Q: What is the chemical problem at this site?

A: The target is a bacterial peroxidase, or perhaps one domain of it, and the binder is a nanobody. The surface is mostly helical and largely greasy, with charged side chains at its edges and backbone polar groups exposed where helices give way to loops. A binder has to cover the greasy part snugly and still offer polar partners where they are needed. Everything said here about structure or binding comes from a model's prediction; none of it was measured in a laboratory.

Q: Here are the two sequences, each numbered sequentially from its first residue.
Target: MHDYTQAGLNPREKAIADFAVKVTRAPNTNCPDDIENLRSQGMSDRDIVSLVEIIAYYNMSTRIFESLSTIE
Starting nanobody: QVQLVESGGGSVQAGGSLRLSCAASGSSIIILSAGWFRQAPGKEREGVAALDVLRGRTYYADSVKGRFTVSLDNAKNTVYLQMNSLKPEDTALYYCAADILEIGPSGSLRLHPYWGQGTQVTVSA

Backbone model:
Amino acid sequence: MHDYTQAGLNPREKAIADFAVKVTRAPNTNCPDDIENLRSQGMSDRDIVSLVEIIAYYNMSTRIFESLSTIE
Amino acid sequence: QVQLVESGGGSVQAGGSLRLSCAASGSSIIILSAGWFRQAPGKEREGVAALDVLRGRTYYADSVKGRFTVSLDNAKNTVYLQMNSLKPEDTALYYCAADILEIGPSGSLRLHPYWGQGTQVTVSA
Repeated sequence: MHDYTQAGLNPREKAIADFAVKVTRAPNTNCPDDIENLRSQGMSDRDIVSLVEIIAYYNMSTRIFESLSTIE
Repeated sequence: QVQLVESGGGSVQAGGSLRLSCAASGSSIIILSAGWFRQAPGKEREGVAALDVLRGRTYYADSVKGRFTVSLDNAKNTVYLQMNSLKPEDTALYYCAADILEIGPSGSLRLHPYWGQGTQVTVSA
């Protein structure tokens, strides 16, 4: 239903968003091509590690949802 | 720096509708989650609706389910709250908040939460 990765993102932003969605929704489908796609957009290996750490943090602690008392 | 700017608040009679907007300023940002919160005079702030972009899920407070809808337009970096069938008890100052991934020119990344200043919604009987 929600496709939040469409129009308005440049290629690097889109690659980052697509990777973040894939890691979050379907982590067992990750492959070396995912990393090469990010590299092709100019990301260093250090930036890619940082991205993975940010996604992991997001998935463990969705900060704004902690303020919603009735959300499941 | 990123700023969240709410608009669309105002006064409306019970049964009416309003649509709130929350525009994120800035380039090279990705909204990962966004939410709407409200605070009525003398009450604690409460969550109203939220959107989790990475998980593809939406969440609503029980008091607004079926009446309010949260959505996101990535092309405009704008989060919306469509409010229908408004009631006097919906009167409050409404805030947006978002977790935003910022992407620097070199590809460096920062995830940071942002809050808007709020927009007033007043529903008269």
How does the first template sit on the target?

A: In the model, all three CDRs take part. Leu32 in CDR1 packs on target Tyr58. In CDR2, Leu54 reaches target Ala20, Val21, Thr24 and Tyr58, while Asp52 hydrogen-bonds to target Tyr58. In CDR3, Leu101, Ile103, Leu109 and Leu111 cover a greasy strip that includes target Ile16, Leu51 and Ile54.

Q: Step 1 pairs arginine 55 to histidine, in CDR2, with leucine 109 to histidine, in CDR3. Does the double variant show enhanced predicted affinity over the template?

A: No, the prediction is diminished affinity, so the template stays. Arg55's side chain hydrogen-bonds to the backbone of target Asn59, and Leu109 packs on target Leu51 and Ile54. The model places neither histidine reliably, so their contacts can't be read. A likely factor is that histidine is a more polar, poorer match for the greasy spot under position 109, but the pair can't be separated.

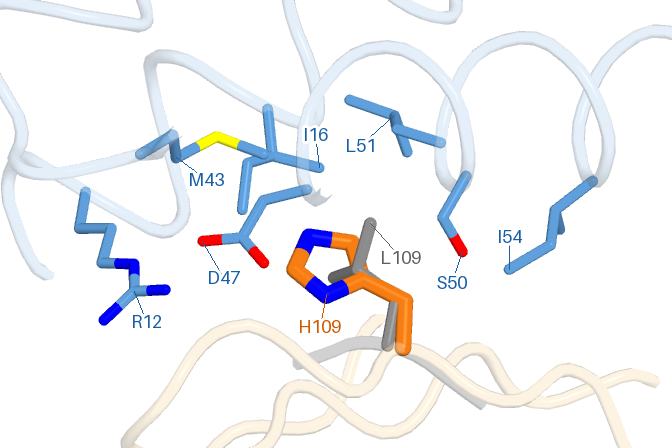
Leucine 109 to histidine, with the old side chain in gray, the new one in orange, and target residues including Leu51 and Ile54 in blue. These views use one predicted model apiece and draw its polar contacts as dashes; only those that persist from model to model count as bonds in the text.

Q: Step 2 combines leucine 32 to methionine, in CDR1, with leucine 109 to tyrosine. Does this pair hurt predicted binding?

A: Yes, it is predicted to hurt, and the template is kept. Leu32 packs on target Tyr58 and also bonds to it through its own backbone; Leu109 has the same greasy contacts as before. Again the new side chains have no trustworthy placement. Tyrosine's bulk and hydroxyl may suit position 109 poorly, though methionine 32 could equally be to blame.

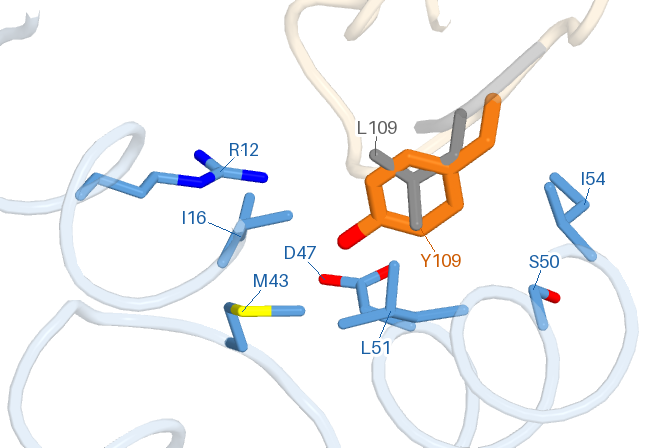
Leucine 109 to tyrosine, drawn with target residues including Leu51 and Ile54.

Q: Step 3 is a single swap at the end of CDR2, threonine 58 to lysine. Does it make the binder stickier to the target?

A: About equally sticky, by prediction, so the template doesn't change. Thr58 only grazes target His2, and Lys58 finds no lasting partner. Nearby, Ala75 gains packing on target Ala7 while Asn74 loses its hydrogen bond to the backbone of target Tyr4. The likely reason for the tie is that this position does little in either form.

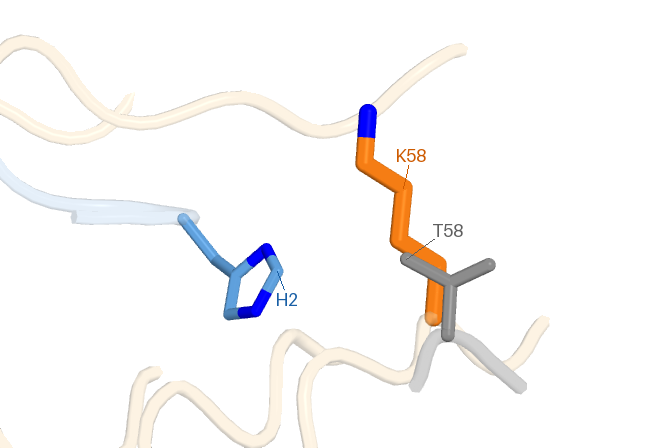
Threonine 58 to lysine, drawn with target His2.

Q: Step 4 brings serine 33 to lysine, in CDR1, and alanine 97 to aspartate, in CDR3. Is predicted binding impaired?

A: No; it is predicted to be left intact, though not improved, and neither swap is carried forward. Lys33 keeps Ser33's packing on target Tyr58 and Phe65, and its side chain adds a hydrogen bond to the backbone of target Ser61. Asp97 loses Ala97's faint touch on target Ile64. Phe37, in the framework, also stops packing on target Ser67 and Leu68, which may offset the new bond.

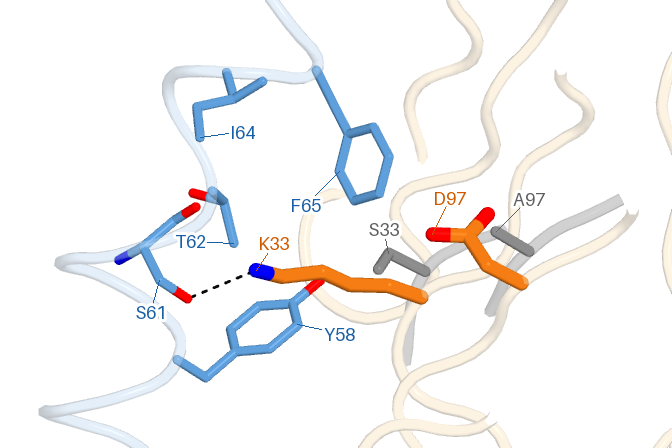
Serine 33 to lysine and alanine 97 to aspartate, drawn with target residues including Tyr58, Ser61, Ile64 and Phe65.

Q: Step 5 joins arginine 55 to proline with aspartate 99 to tyrosine, in CDR3. How should the variant be ranked against the template?

A: Below it, according to the prediction, so the template stands. Proline has no side-chain group that could replace Arg55's hydrogen bond to the backbone of target Asn59, which is a plausible part of the loss. Asp99 packs on target Ile64. Neither replacement is placed with confidence, so the share owed to tyrosine 99 is unknown.

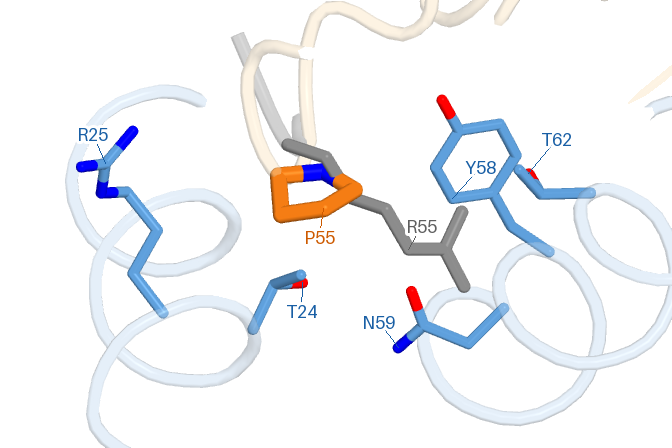
Arginine 55 to proline, drawn with target residues including Arg25, Tyr58 and Asn59.

Q: Step 6 puts leucine 32 to phenylalanine together with proline 113 to leucine, near the end of CDR3. Does the pair show enhanced predicted affinity?

A: Yes, greatly enhanced by prediction, and both swaps enter the template. Phe32 keeps the packing on target Tyr58 and the backbone hydrogen bond, and adds packing on target Ala20. Leu113 gives up Pro113's packing on target Arg63 and just grazes target Ile64. Tyr59 gains target Leu68 and Thr70, and Tyr60 forms a backbone-to-backbone bond with target Ser69, while Phe37 loses target Ser67 and Leu68. The larger aromatic ring probably covers more greasy surface, but no variant tests either swap alone.

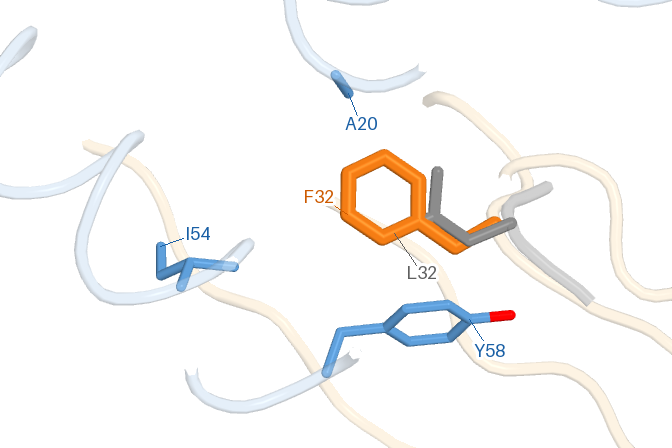
Leucine 32 to phenylalanine, drawn with target Ala20, Ile54 and Tyr58.

Q: Step 7 tries isoleucine 103 to leucine and arginine 110 to tyrosine, both in CDR3. Does this hurt predicted binding?

A: No, predicted binding is essentially unchanged, and the template stays as it is. Leu103 still packs on target Ile16 and now also on target Glu13. Position 110 merely brushes target Ile54 with either side chain. Leucine and isoleucine are close in size and greasiness, which fits an even result.

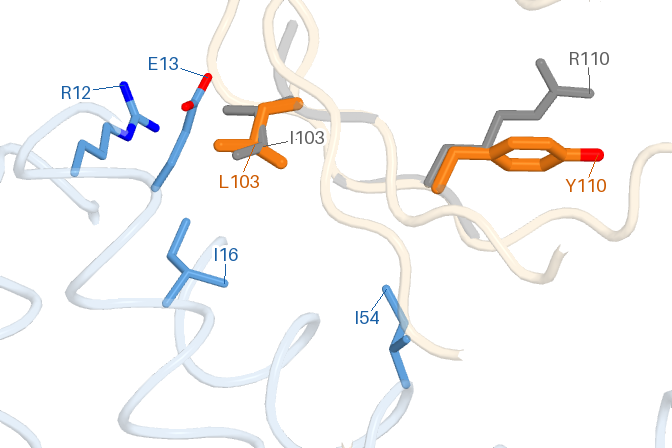
Isoleucine 103 to leucine and arginine 110 to tyrosine, drawn with target Arg12, Glu13, Ile16 and Ile54.

Q: Step 8 returns phenylalanine 32 to leucine and changes arginine 55 to aspartate. Does that make the binder stickier?

A: No, far less sticky by prediction, so both swaps are dropped. Leu32 loses the packing on target Ala20. Arg55 hydrogen-bonds to target Asn59, at both its backbone and its side chain, whereas Asp55 barely meets target Thr24 and Arg25. Tyr60's backbone bond to target Ser69 goes too. Aspartate is probably too short to replace arginine's bonds, but the blame is shared with position 32 in unknown proportion.

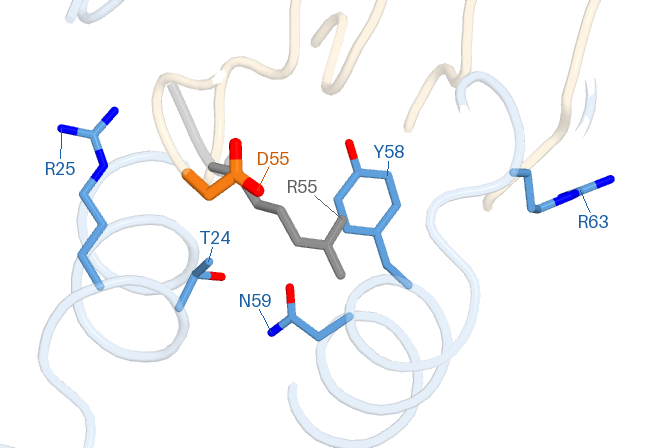
Arginine 55 to aspartate, drawn with target Thr24, Arg25, Tyr58, Asn59 and Arg63.

Q: Step 9 is a single swap, aspartate 99 to arginine. Does it impair predicted binding?

A: No, it is predicted to improve binding, and arginine 99 joins the template. Asp99 packs on target Tyr58; Arg99's side chain instead hydrogen-bonds to the backbone of target Ser67. The whole pose shifts: Phe37 regains target Leu68 and Asp52 gains target Ile64, while Tyr59 loses target Phe65 and Leu68. Arginine's longer polar side chain may simply reach a partner that aspartate can't.

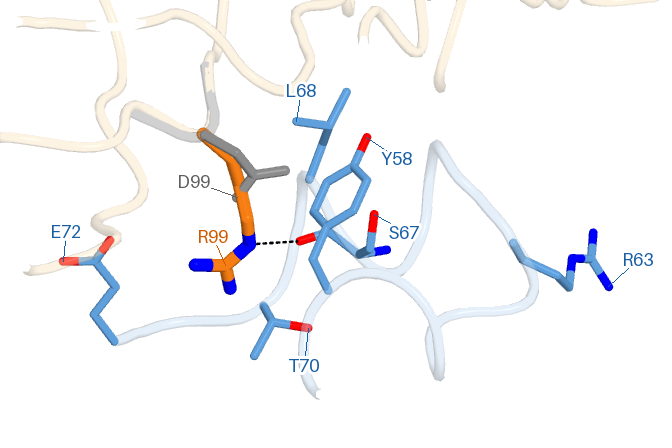
Aspartate 99 to arginine, drawn with target residues including Tyr58, Ser67 and Leu68.

Q: Step 10 couples alanine 50 to phenylalanine, in CDR2, with isoleucine 103 to valine. Where does it rank?

A: Below the template, by prediction, so nothing is carried forward. Ala50 packs on target Ile64 and Phe65, but Phe50 keeps only Phe65. Val103 keeps target Ile16 and loses Glu13. The pose shifts, and Asp52 and Tyr59 both lose target Ile64. Phenylalanine may be too bulky for position 50, with valine's smaller size a second possible cost.

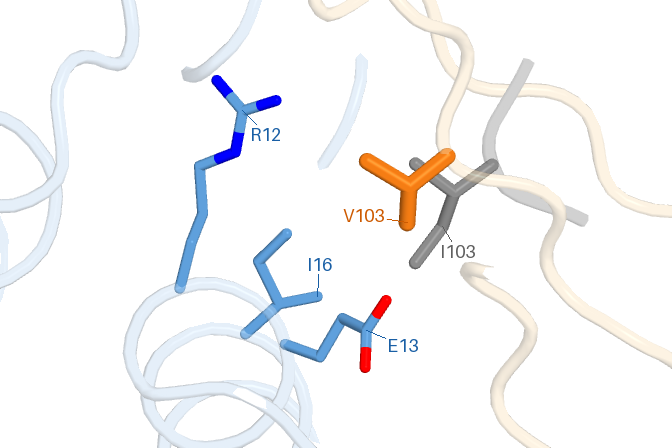
Isoleucine 103 to valine, drawn with target Arg12, Glu13 and Ile16.

Q: Step 11 combines isoleucine 30 to leucine, in CDR1, with leucine 109 to valine. Is predicted affinity enhanced over the template?

A: Yes, enhanced by prediction, and both swaps are kept. Ile30 packs on target Glu13, Ile16 and Ala17; Leu30 turns to target Tyr4, Leu9 and Ala17. Val109 holds target Leu51 and adds Ser50 and Ile54. Ile31 gains a backbone hydrogen bond to target Tyr4, on which Leu54 now packs as well. Both positions stay greasy while changing shape, which may improve the fit, though the credit can't be divided.

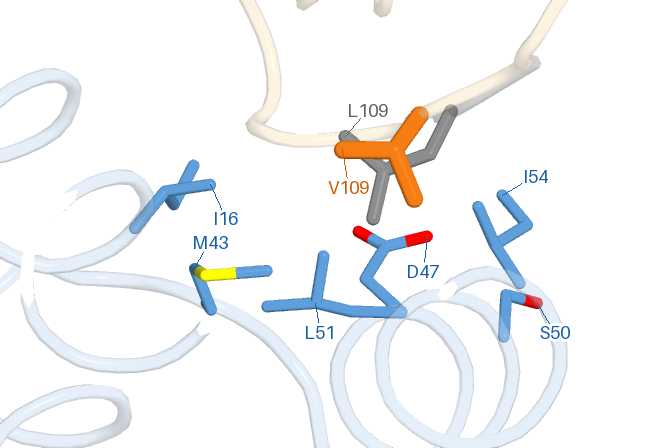
Leucine 109 to valine, drawn with target residues including Ser50, Leu51 and Ile54.

Q: Step 12 changes phenylalanine 32 to glycine and isoleucine 103 to threonine. Does it hurt predicted binding?

A: Yes, it is predicted to hurt badly, and the template is retained. Gly32 keeps the backbone bond to target Tyr58 but has no side chain to pack on Tyr58 or Ala20. Thr103 holds target Ile16 and loses Glu13. Contacts with target Tyr4 from Ile31, Val53 and Leu54 vanish too. Lost greasy surface at both positions is the probable cause, in shares that can't be assigned.

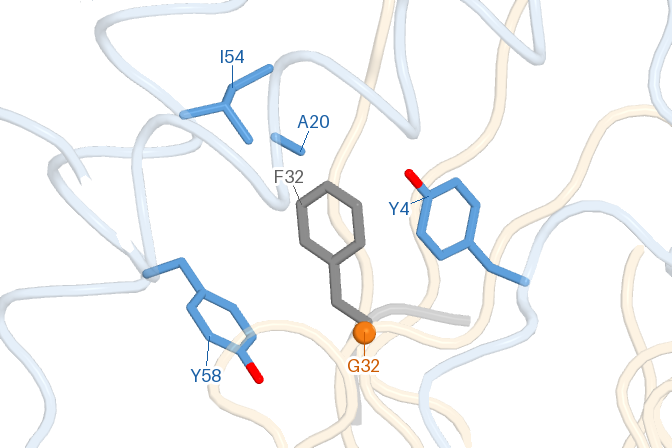
Phenylalanine 32 to glycine, drawn with target Tyr4, Ala20, Ile54 and Tyr58.

Q: Step 13 is aspartate 52 to methionine, alone, in CDR2. Is the binder stickier for it?

A: No, less sticky by prediction, so aspartate stays. Asp52 hydrogen-bonds to target Tyr58 and packs on it and on Ile64. Met52 packs on target Thr62 and Phe65 instead, and the pose shifts, costing Phe37 its hold on target Leu68 and Ser69. Methionine's side chain can't replace the charged hydrogen bond, which is the likeliest reason.

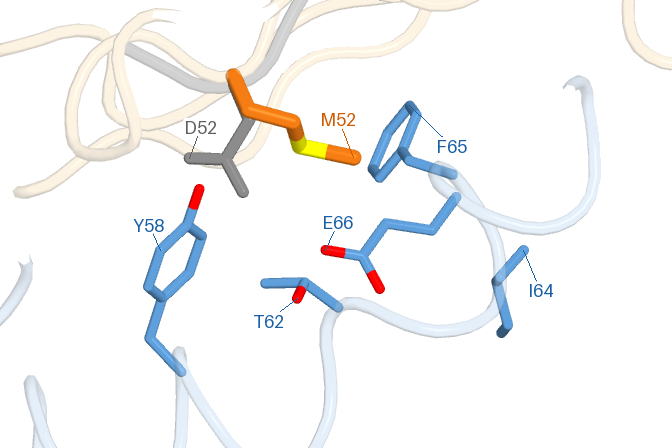
Aspartate 52 to methionine, drawn with target residues including Tyr58, Thr62, Ile64 and Phe65.

Q: Step 14 pairs leucine 54 to valine, in CDR2, with glycine 107 to tyrosine, in CDR3. Is predicted binding impaired?

A: Yes, severely, by prediction, and the template is unchanged. Val54 gains target Val21 but loses Tyr4 and Ala20, as might be expected of a shorter side chain. Tyr107 actually gains contacts, a hydrogen bond to target Arg12 and packing on Arg12 and Gly42, where Gly107 had only faint touches. Pro105 loses its backbone bond to Arg12. The contacts alone don't fully explain so large a drop.

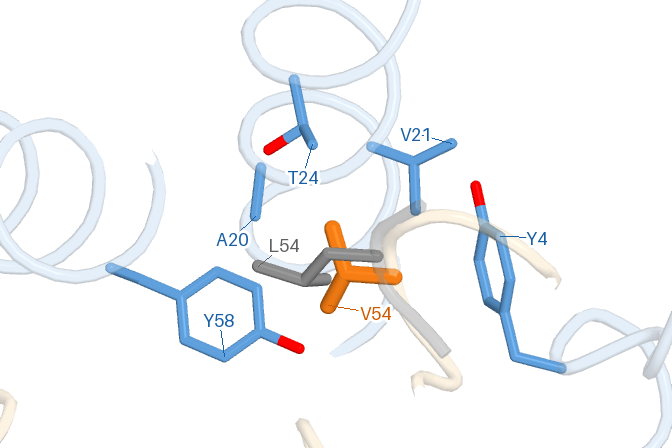
Leucine 54 to valine, drawn with target Tyr4, Ala20, Val21, Thr24 and Tyr58.

Q: Step 15 is leucine 30 to asparagine, alone. How does it rank against the template?

A: Below it, by prediction, so leucine 30 remains. Asn30 keeps target Ala17 but loses Tyr4 and Leu9, and Ile31, Val53 and Leu54 lose Tyr4 as well. New backbone bonds from Ser28 to target Glu13 and from Gly104 to target Arg12 don't make up for it. A polar side chain is probably a poor match for this greasy spot.

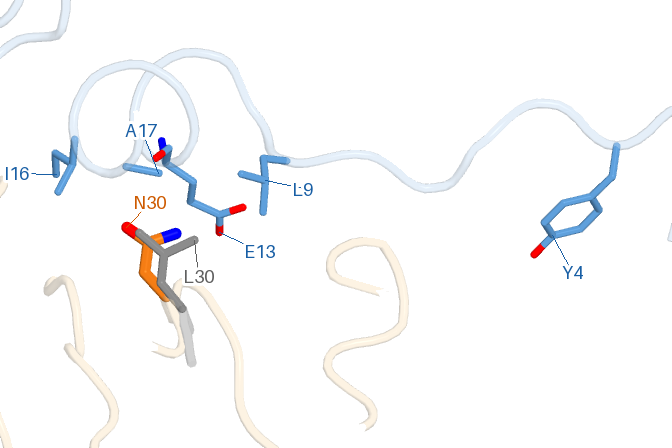
Leucine 30 to asparagine, drawn with target Tyr4, Leu9, Glu13, Ile16 and Ala17.

Q: Step 16 joins leucine 101 to tryptophan with valine 109 to tyrosine, both in CDR3. Does the variant show enhanced predicted affinity?

A: No, it is strongly diminished by prediction, and neither swap is adopted. Trp101 keeps target Ile54 and adds Ile16 and Leu51. Tyr109 trades Val109's packing on target Ser50, Leu51 and Ile54 for a hydrogen bond to Arg12 and packing on Asp47. Elsewhere, Phe32 loses target Ala20, and Ile31 and Val53 lose Tyr4. Two large rings may crowd this part of the interface, but the swaps aren't separated.

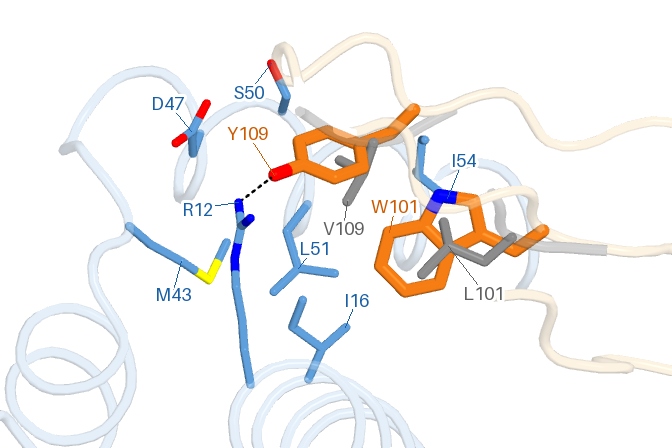
Valine 109 to tyrosine and leucine 101 to tryptophan, drawn with target residues including Arg12, Ile16, Asp47, Leu51 and Ile54.

Q: Which design is the overall best?

A: The template left standing after step 16. It carries leucine 30, phenylalanine 32, arginine 99, valine 109 and leucine 113, and is predicted to bind far better than the starting nanobody.
Best design: QVQLVESGGGSVQAGGSLRLSCAASGSSILIFSAGWFRQAPGKEREGVAALDVLRGRTYYADSVKGRFTVSLDNAKNTVYLQMNSLKPEDTALYYCAARILEIGPSGSVRLHLYWGQGTQVTVSA

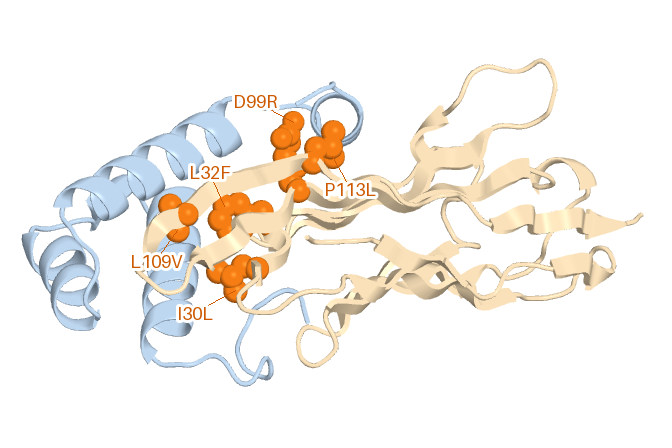
The whole final complex, with the target in pale blue, the binder in pale orange, and the side chains that differ from the start as orange spheres.

Q: So what does this target want from a binder?

A: The predictions favor a greasy core with a few well-placed polar contacts. In CDR1, position 30 calls for a greasy side chain: asparagine alone lowers the ranking. Position 32 appears to want a large aromatic one, since phenylalanine arrives with a large gain and leucine and glycine each return in a large loss, always alongside another swap.

In CDR2, aspartate 52 is worth keeping for its bond to target Tyr58, as its single swap shows. Arginine 55 also looks valuable, because histidine, proline and aspartate all rank lower there, though never alone. Leucine 54 and a small residue at position 50 are sensible defaults, each resting on one paired step.

In CDR3, arginine 99 is favored on its own evidence. Position 109 seems to suit a compact greasy side chain: valine is part of a gain, while histidine and tyrosine appear only in losses. Position 103 accepts leucine or isoleucine, with valine and threonine both seen in losing pairs. Positions 33 and 58 look more forgiving.

What to avoid, then, is polarity or excess bulk against the greasy helices, and the loss of the polar side chains at positions 52, 55 and 99. A new contact isn't enough by itself: several lower-ranked variants gain one while losing others elsewhere.